# Fitting a nanobody to a DUF5659 domain

The surface this nanobody covers is a patchwork of helix, strand and loop, with aromatic side chains lying near charged ones. It belongs to a DUF5659 domain-containing protein from an Elusimicrobiota bacterium. Every structure and binding outcome here is a computed prediction, and none comes from an experiment.

Target sequence: MGSGFFLVRMRMKEINGSTAVTYSTRDYWLAGALLAAGHKLLRLDWQSGRAFFVFNDLEKCEQAAGAYWAGTLKVSAKVFTDALRTLKDRLYGNGYDKSRP

Starting nanobody: QVQLVESGGGSVQAGGSLRLSCAASGVTSDFEVMGWFRQAPGKQREFVAAIAVDSQHMYYADSVKGRFTITRDNAKNTMYLQMDSLKPEDTAVYYCNAIVTIGYIHRETYWGQGTQVTVSS

Backbone model:
């Protein structure tokens, strides 16, 4: 059972007045869109050779991710490309080799 | 290579139900996201639903929330779209979509050939 399942379960259950639960994704492009939309990136979690982008405020991130998939999320083009560069620097600053499209 | 094959489309009267399936073959253990899009004649392809494979996050277009349910059978690498309370405006070609991530940022996107769903009033 991966930690991703645990985080999702905590997200579904953790509502009772404590701190906002986190939103986690492996999707670099979605993470860039969330960052460009002003959501706070808390950290990268590294598990099983995978990088998870962890944001605060689960509910707002879920709404933004839904808008992203629907094609209705609007962000500044420059801010988005800057966000993608920032995340790429975070990923490859740990020594991981990149893949080219 | 990755291949996506949709099935389960057809004709149904308004208020009816259909269940679409998307069977994936090839490099299937690396799927990050699977989903459904649809396109009616003369309209842009629009998002319907998606499921993030690792995290169980599910996303729905507002027009289908509460009526459609996306699920995935991990053992078969098959994704389903249960469509209930169908309306004529749901008439479209439905396309299965899958995203494979290589490394951290390289993304390959795959589309099925589409399956027709027709809802008559």
């Amino acid at each position: 059972m991966g930690s991703g399942f645990f985080l999702v379960r905590m997200r579904m259950k953790e509502i009772n007045g404590s701190t906002a639960v986190t939103y986690s994704t492996r999707d670099y492009w979605l993470a860039g869109a969330l960052l460009a939309a002003g959501h706070k990136l808390l950290r990268l979690d590294w598990q099983s050779g995978r990088a998870f982008f962890v944001f605060n405020d689960l509910e707002k991130c879920e709404q933004a991710a839904g808008a992203y998939w629907a094609g209705t999320l609007k962000v500044s083009a420059k801010v988005f490309t800057d966000a993608l560069r920032t995340l790429k620097d975070r990923l490859y600053g740990n020594g991981y080799d990149k893949s080219r499209p | 290579q990755v291949q996506l094959v949709e099935s389960g489309g057809g004709s149904v009267q308004a208020g009816g139900s259909l269940r679409l399936s998307c069977a994936a073959s090839g490099v299937t253990s690396d799927f990050e996201v699977m989903g459904w899009f649809r396109q009616a004649p003369g309209k842009q392809r629009e998002f319907v639903a998606a499921i993030a494979v690792d995290s169980q996050h599910m996303y729905y277009a507002d027009s289908v929330k509460g009526r459609f349910t996306i699920t995935r059978d991990n053992a078969k690498n098959t994704m389903y779209l249960q469509m209930d309370s169908l309306k004529p405006e749901d008439t479209a070609v439905y396309y299965c979509n899958a995203i494979v991530t290589i490394g951290y940022i390289h993304r390959e996107t795959y589309w099925g050939q589409g399956t027709q769903v027709t809802v008559s009033s």

Residues are numbered sequentially along each chain, without an antibody numbering scheme. The nanobody's three binding loops are CDR1, CDR2 and CDR3. Each candidate is built on, and compared with, the incumbent: the best design so far, initially the starting nanobody. Changes always refer to the binder.

## 1. Position 32 in CDR1

Determine whether E32G retains, exceeds or falls short of the incumbent's predicted binding.

Result: It retains it, and the incumbent stays. Binder Glu32 lies against target Arg26 and Asp27 and hydrogen bonds to the Asp27 backbone, but it also brings two negative charges together. Glycine makes no lasting contact, so the lost interactions and the relieved repulsion may roughly cancel.

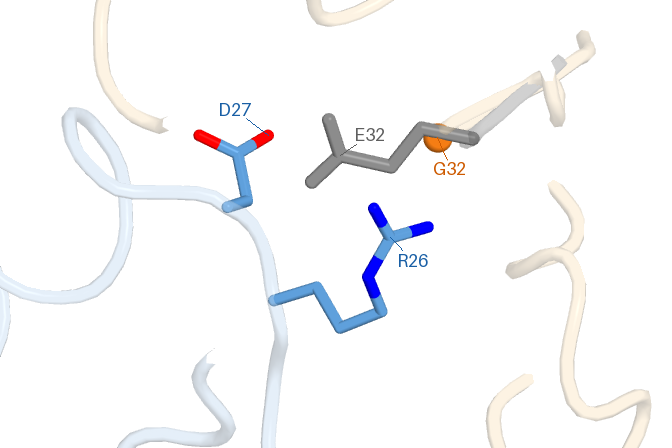
E32G near target Arg26 and Asp27, with the old side chain gray, the new one orange and target residues blue. In every panel, a dashed line is a polar contact in that particular model; the text follows the consensus of the predictions, so the two can differ.

## 2. Positions 32 and 104 in CDR1 and CDR3

Give a verdict on E32G+Y104W: is predicted binding tighter, looser or the same?

Result: Looser. Binder Tyr104 nestles among target Trp46, Ala51, Leu91 and Tyr92. Tryptophan keeps Trp46 and Leu91 but trades Ala51 and Tyr92 for Arg50 and Tyr96. Since E32G alone is neutral, the likely cause is the larger ring sitting differently in this patch.

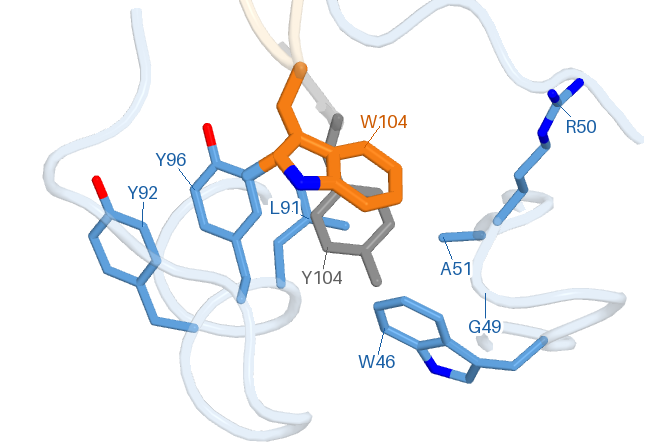
Y104W among target Trp46, Arg50, Ala51, Leu91, Tyr92 and Tyr96.

## 3. Positions 57 and 59 in CDR2

True or false: H57Q+Y59L is predicted to cost the binder some binding.

Result: True. In the incumbent, His57 rests on target Tyr23, while binder Tyr59 hydrogen bonds to Tyr23 and covers target Ala65, Gly66 and Trp69. Both rings are removed, but the candidate cannot be placed reliably on the target, so its contacts are unknown and neither change can be singled out.

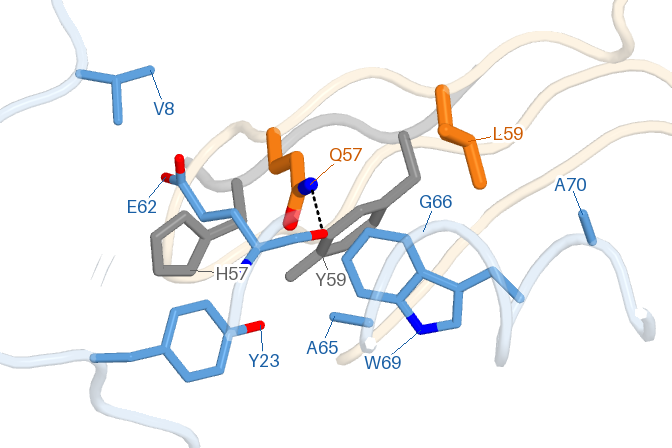
H57Q+Y59L near target Tyr23, Ala65, Gly66 and Trp69.

## 4. Position 32 in CDR1

Does E32D retain, exceed or fall short of the incumbent's modelled binding?

Result: It retains it. The shorter aspartate gives up glutamate's packing and hydrogen bond, escapes the repulsion from target Asp27, and forms a salt bridge with target Arg26. The exchange appears even, and Glu32 stays.

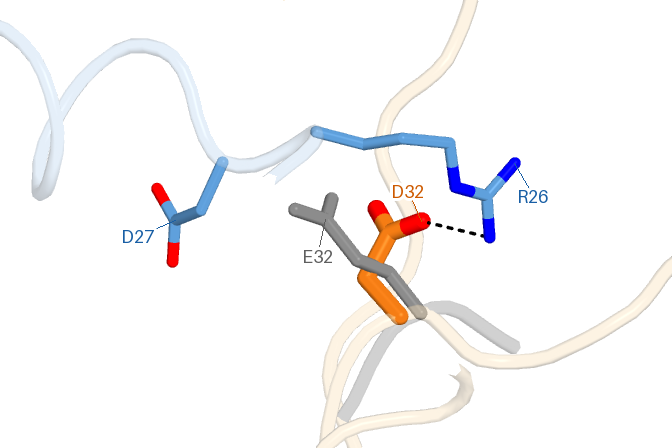
E32D beside target Arg26 and Asp27.

## 5. Position 57 in CDR2

Is H57Y predicted to give tighter, looser or the same binding?

Result: The same. Tyrosine preserves histidine's contact with target Tyr23 and extends to target Leu58 and Glu62. Covering more surface brings no clear advantage here, and the incumbent stands.

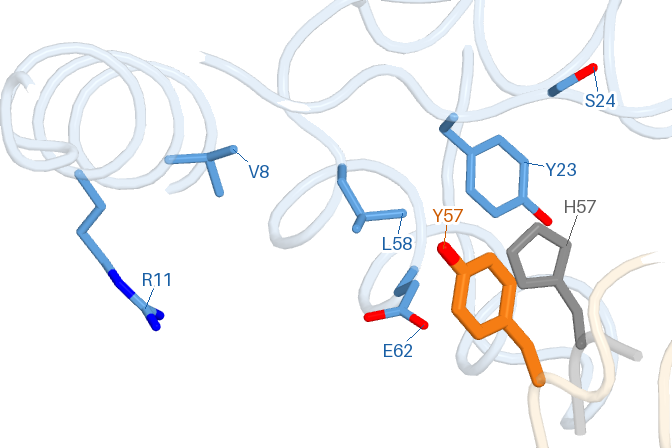
H57Y near target Tyr23, Leu58 and Glu62.

## 6. Position 31 in CDR1

True or false: F31R weakens predicted binding.

Result: True. Binder Phe31 only grazes target Arg26, whereas arginine puts a positive charge near both Arg26 and target Arg50. Repulsion plausibly unsettles the loop, since binder Glu32 loses its Arg26 contact and its hydrogen bond. A new hydrogen bond from binder Tyr104 to the target Gly49 backbone does not compensate.

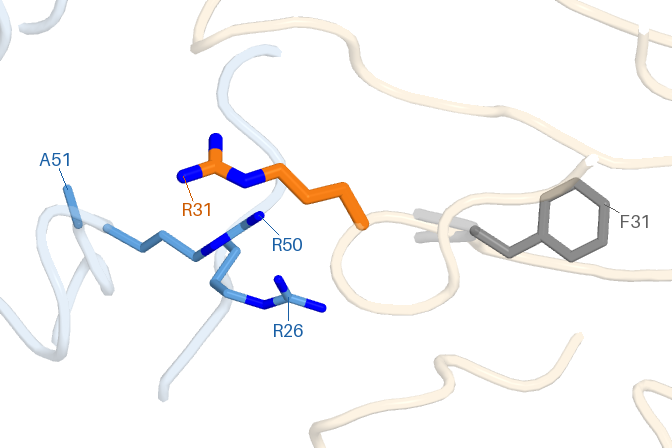
F31R near target Arg26 and Arg50, with the old binder laid onto the new pose.

## 7. Position 57 in CDR2

Determine how H57M compares with the incumbent in computed binding.

Result: It holds level. Flexible methionine touches target Tyr23, as histidine does, and adds target Arg9 and Glu62, while binder Tyr59 gains packing against Tyr23. Position 57 apparently does not need a ring. His57 remains.

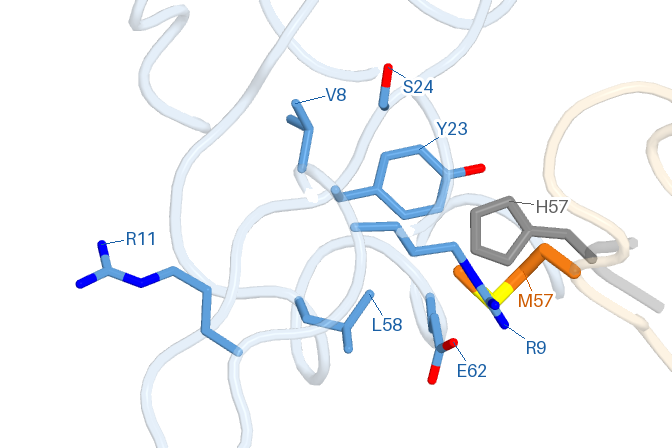
H57M near target Arg9, Tyr23 and Glu62.

## 8. Position 55 in CDR2

Give a verdict on S55T: tighter, looser or the same predicted binding?

Result: Tighter, and this candidate becomes the incumbent. Binder Ser55 has no persistent contact, but threonine, with its extra methyl group, reaches target Phe52. Binder Ile105 also picks up target Trp29 and Leu91, so the benefit may come partly from better seating of the whole nanobody.

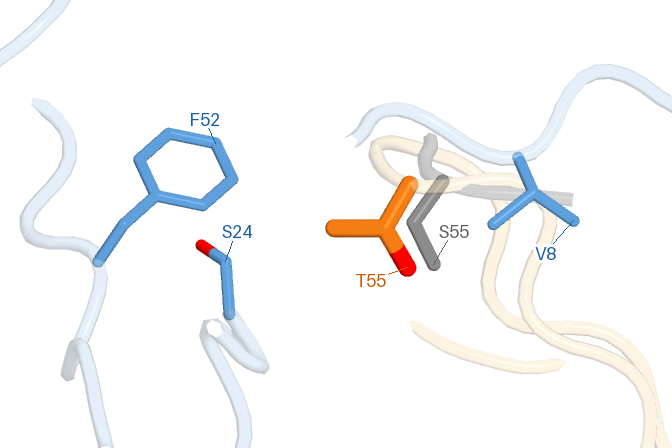
S55T near target Ser24 and Phe52.

## 9. Positions 52 and 107 in CDR2 and CDR3

True or false: A52D+R107K costs some predicted binding.

Result: False; it gains, and both changes are carried forward. Binder Ala52 makes no steady contact, and aspartate only brushes target Thr25. Lys107 repeats what Arg107 does, forming a salt bridge with target Asp27 and leaning on target Trp29. Binder Tyr59 gains contact with target Gly66, while binder Thr55 slips away from target Phe52. These contacts do not explain the gain, and neither change can take the credit alone.

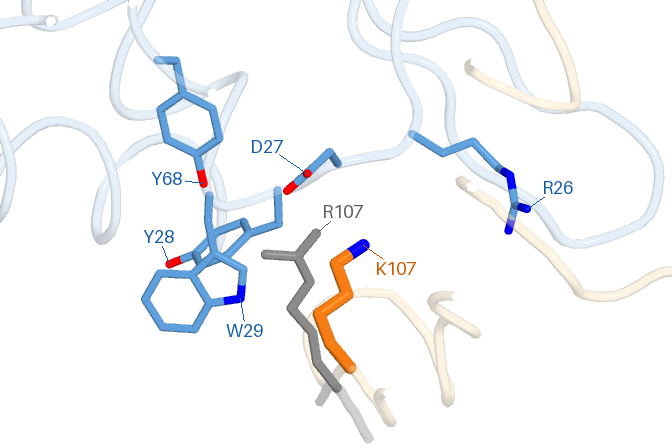
R107K beside target Asp27 and Trp29.

## 10. Position 33 in CDR1

Determine whether V33Y retains, exceeds or falls short of the incumbent's predicted binding.

Result: It exceeds it and becomes the new incumbent. Binder Val33 touches only target Trp69. Tyrosine keeps that contact and also packs against and hydrogen bonds to target Asp27, so a long ring with a polar tip seems to serve both neighbors. Binder Asp30 and Asp54 gain contacts with target Arg26, although binder Tyr104 leaves target Ala51.

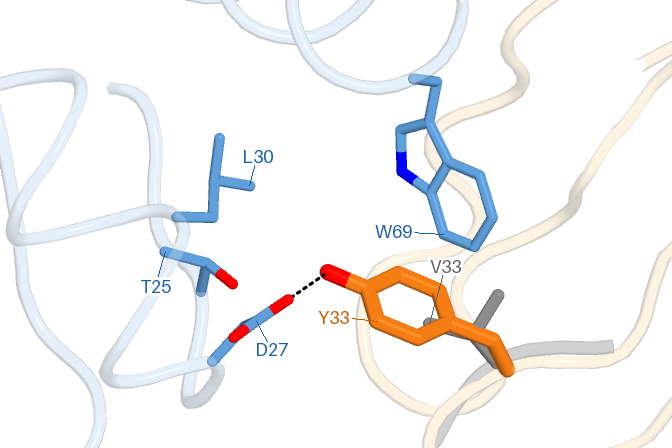
V33Y with target Asp27 and Trp69.

## 11. Position 104 in CDR3

Does Y104R make modelled binding tighter, looser or the same?

Result: Looser. Arginine keeps tyrosine's contacts with target Trp46, Leu91 and Tyr92, and even hydrogen bonds to the Leu91 backbone. However, binder Asp54 loses its salt bridge to target Arg50, and the hold on target Arg26 slackens. With tryptophan also faring worse, the patch seems to suit tyrosine's particular size and shape.

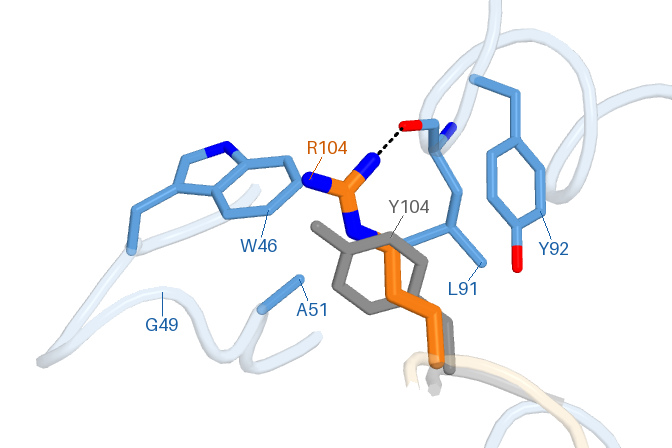
Y104R among target Trp46, Leu91 and Tyr92.

## 12. Position 55 in CDR2

True or false: T55P reduces predicted binding.

Result: True, and by a large margin. Binder Thr55 now only skims target Ser24 and Phe52, and proline packs against both. Yet the backbone hydrogen bonds from binder Ser29, Asp30 and Phe31 to target Arg50 and Arg26 disappear. Proline's rigid backbone may reshape CDR2 and pull CDR1 out of position.

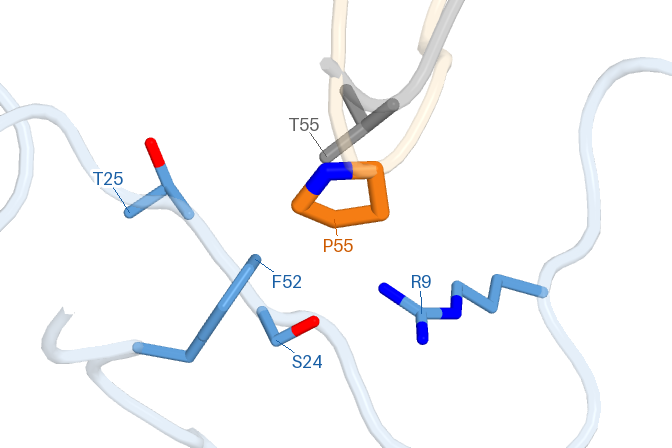
T55P near target Ser24 and Phe52.

## 13. Position 33 in CDR1

Does Y33I match, exceed or fall short of the incumbent's computed binding?

Result: It falls short. Isoleucine still touches target Trp69 but loses tyrosine's packing and hydrogen bond with target Asp27. It behaves like the original valine, which supports the inference that reaching Asp27 is what makes tyrosine useful.

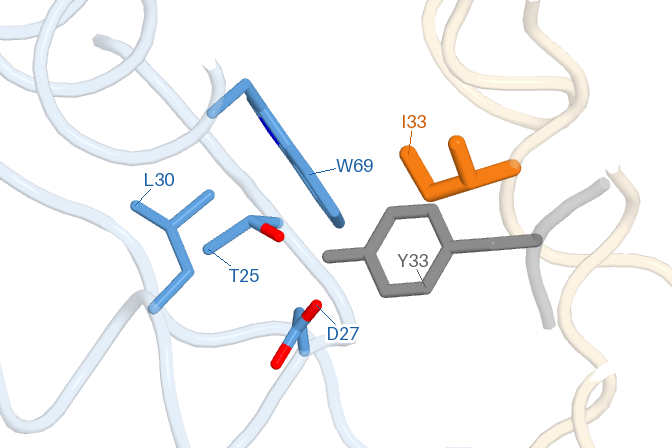
Y33I with target Asp27 and Trp69.

## 14. Position 59 in CDR2

Give a verdict on Y59L: tighter, looser or the same predicted binding?

Result: Much looser. Leucine preserves the packing on target Ala65 and Trp69 but cannot hydrogen bond to target Tyr23. CDR1 also loses its backbone hydrogen bonds to target Arg26 and Arg50, suggesting that binder Tyr59 helps orient the whole nanobody. The same change may well account for the loss in candidate 3.

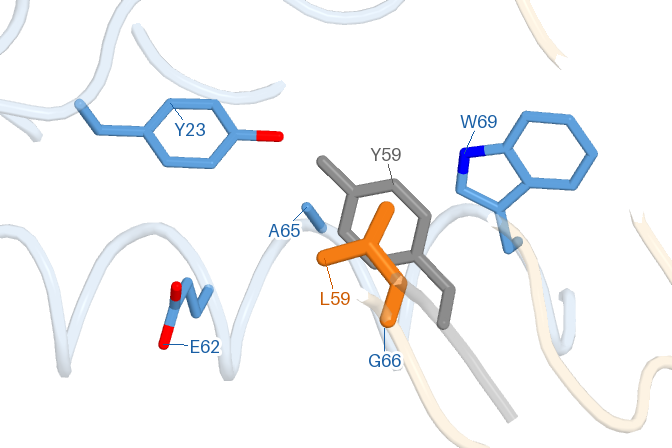
Y59L near target Tyr23, Ala65 and Trp69.

## 15. Positions 33 and 52 in CDR1 and CDR2

True or false: Y33L+D52N gives up some predicted binding.

Result: True, and the loss is large. Leucine keeps target Trp69 but drops target Asp27, while asparagine loses aspartate's faint contact with target Thr25. The drop is steeper than with Y33I, which might reflect the missing charge at binder position 52 or a poorer fit for leucine. This pair cannot distinguish the two.

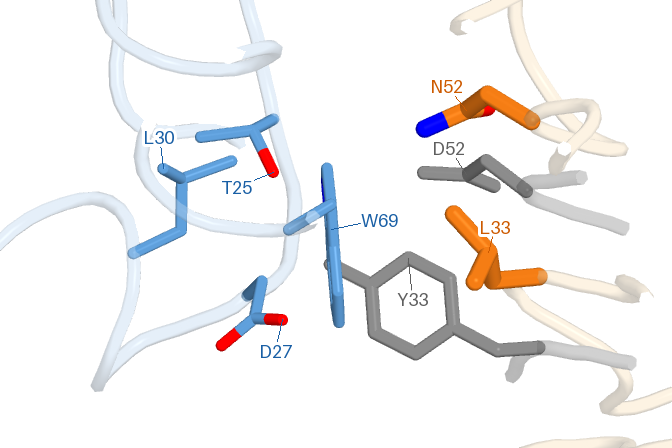
Y33L+D52N near target Thr25, Asp27 and Trp69.

## 16. Position 50 in CDR2

Determine whether A50M retains, exceeds or falls short of the incumbent's predicted binding.

Result: It retains it. Binder Ala50 already touches target Trp69, and methionine does likewise, while framework Phe47 of the binder gains contact with target Ala70. There seems to be room for the longer side chain but little reward, so alanine stays.

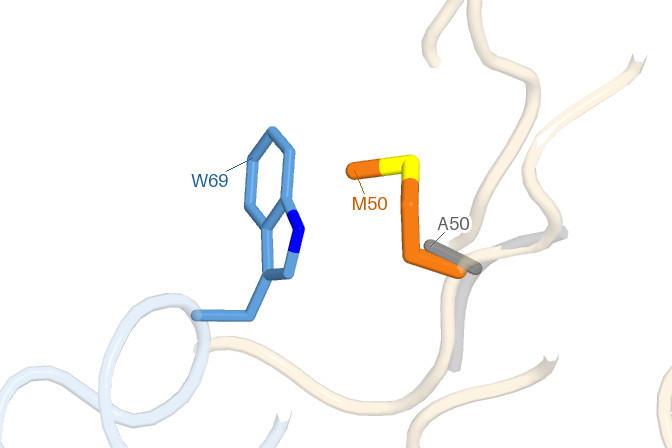
A50M beside target Trp69.

## 17. Position 107 in CDR3

Is K107Y expected to give tighter, looser or the same binding?

Result: Much looser. Tyrosine still contacts target Asp27 and Trp29, but a neutral hydrogen bond replaces lysine's salt bridge to Asp27. Binder Ile105 also loses its packing on Trp29. Since arginine and lysine both make the bridge, positive charge is probably what this position needs.

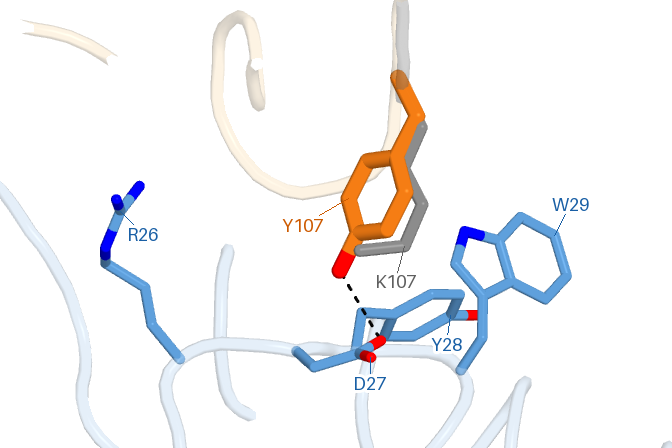
K107Y beside target Asp27 and Trp29.

## 18. Position 32 in CDR1

True or false: E32N costs the binder some predicted binding.

Result: False; binding is predicted to stay about level, and the incumbent is kept. Neutral asparagine only grazes target Arg26 and Asp27, shedding both glutamate's hydrogen bond and its repulsion. As with glycine and aspartate, the trade appears to matter little.

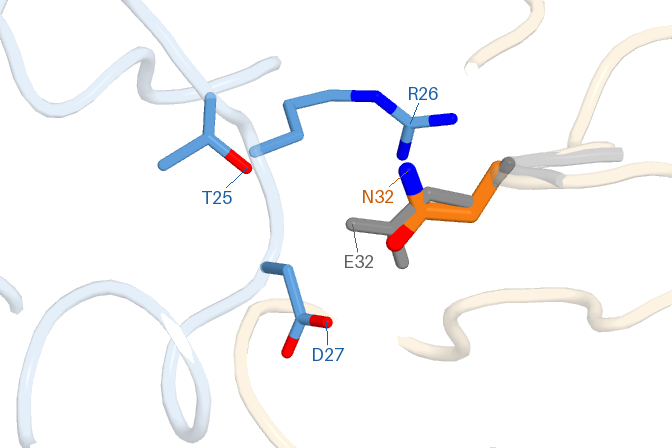
E32N beside target Arg26 and Asp27.

## The best design

Candidate 10 is the best overall. It carries V33Y+A52D+S55T+R107K and is predicted to bind far better than the starting nanobody, with a confidently modelled interface.

Final sequence: QVQLVESGGGSVQAGGSLRLSCAASGVTSDFEYMGWFRQAPGKQREFVAAIDVDTQHMYYADSVKGRFTITRDNAKNTMYLQMDSLKPEDTAVYYCNAIVTIGYIHKETYWGQGTQVTVSS

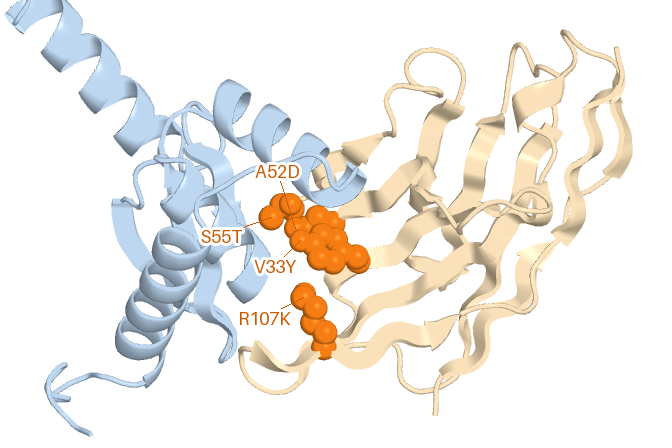
The final complex, with the target pale blue, the binder pale orange and side chains that differ from the start as orange spheres.

## What this target wants

The predictions favor a binder that meets target Asp27 with both a tyrosine at position 33 and a positive side chain at 107. Binder Tyr33 also joins Phe37, Phe47, Ala50, Tyr59 and Ile99 around target Trp69. At 59, they favor tyrosine, whose hydroxyl reaches target Tyr23.

In CDR3, tyrosine is preferred at 104, against target Trp46, Leu91 and Tyr92. Binder Ile105, never varied, supplies nonpolar packing beside it. Target Arg26 and Arg50 are met by binder Asp30 and Asp54 and by the CDR1 backbone. Threonine is favored at binder position 55, while Asp52 is supported only in combination with Lys107. Binder positions 32, 50 and 57 tolerate the single changes tried without clear gain.

The predictions argue against arginine at 31, aliphatic residues at 33 or 59, proline at 55, tryptophan or arginine at 104, and loss of the charge at 107. They also suggest that a new local contact is a poor bargain when it loosens the hold on target Arg26 and Arg50.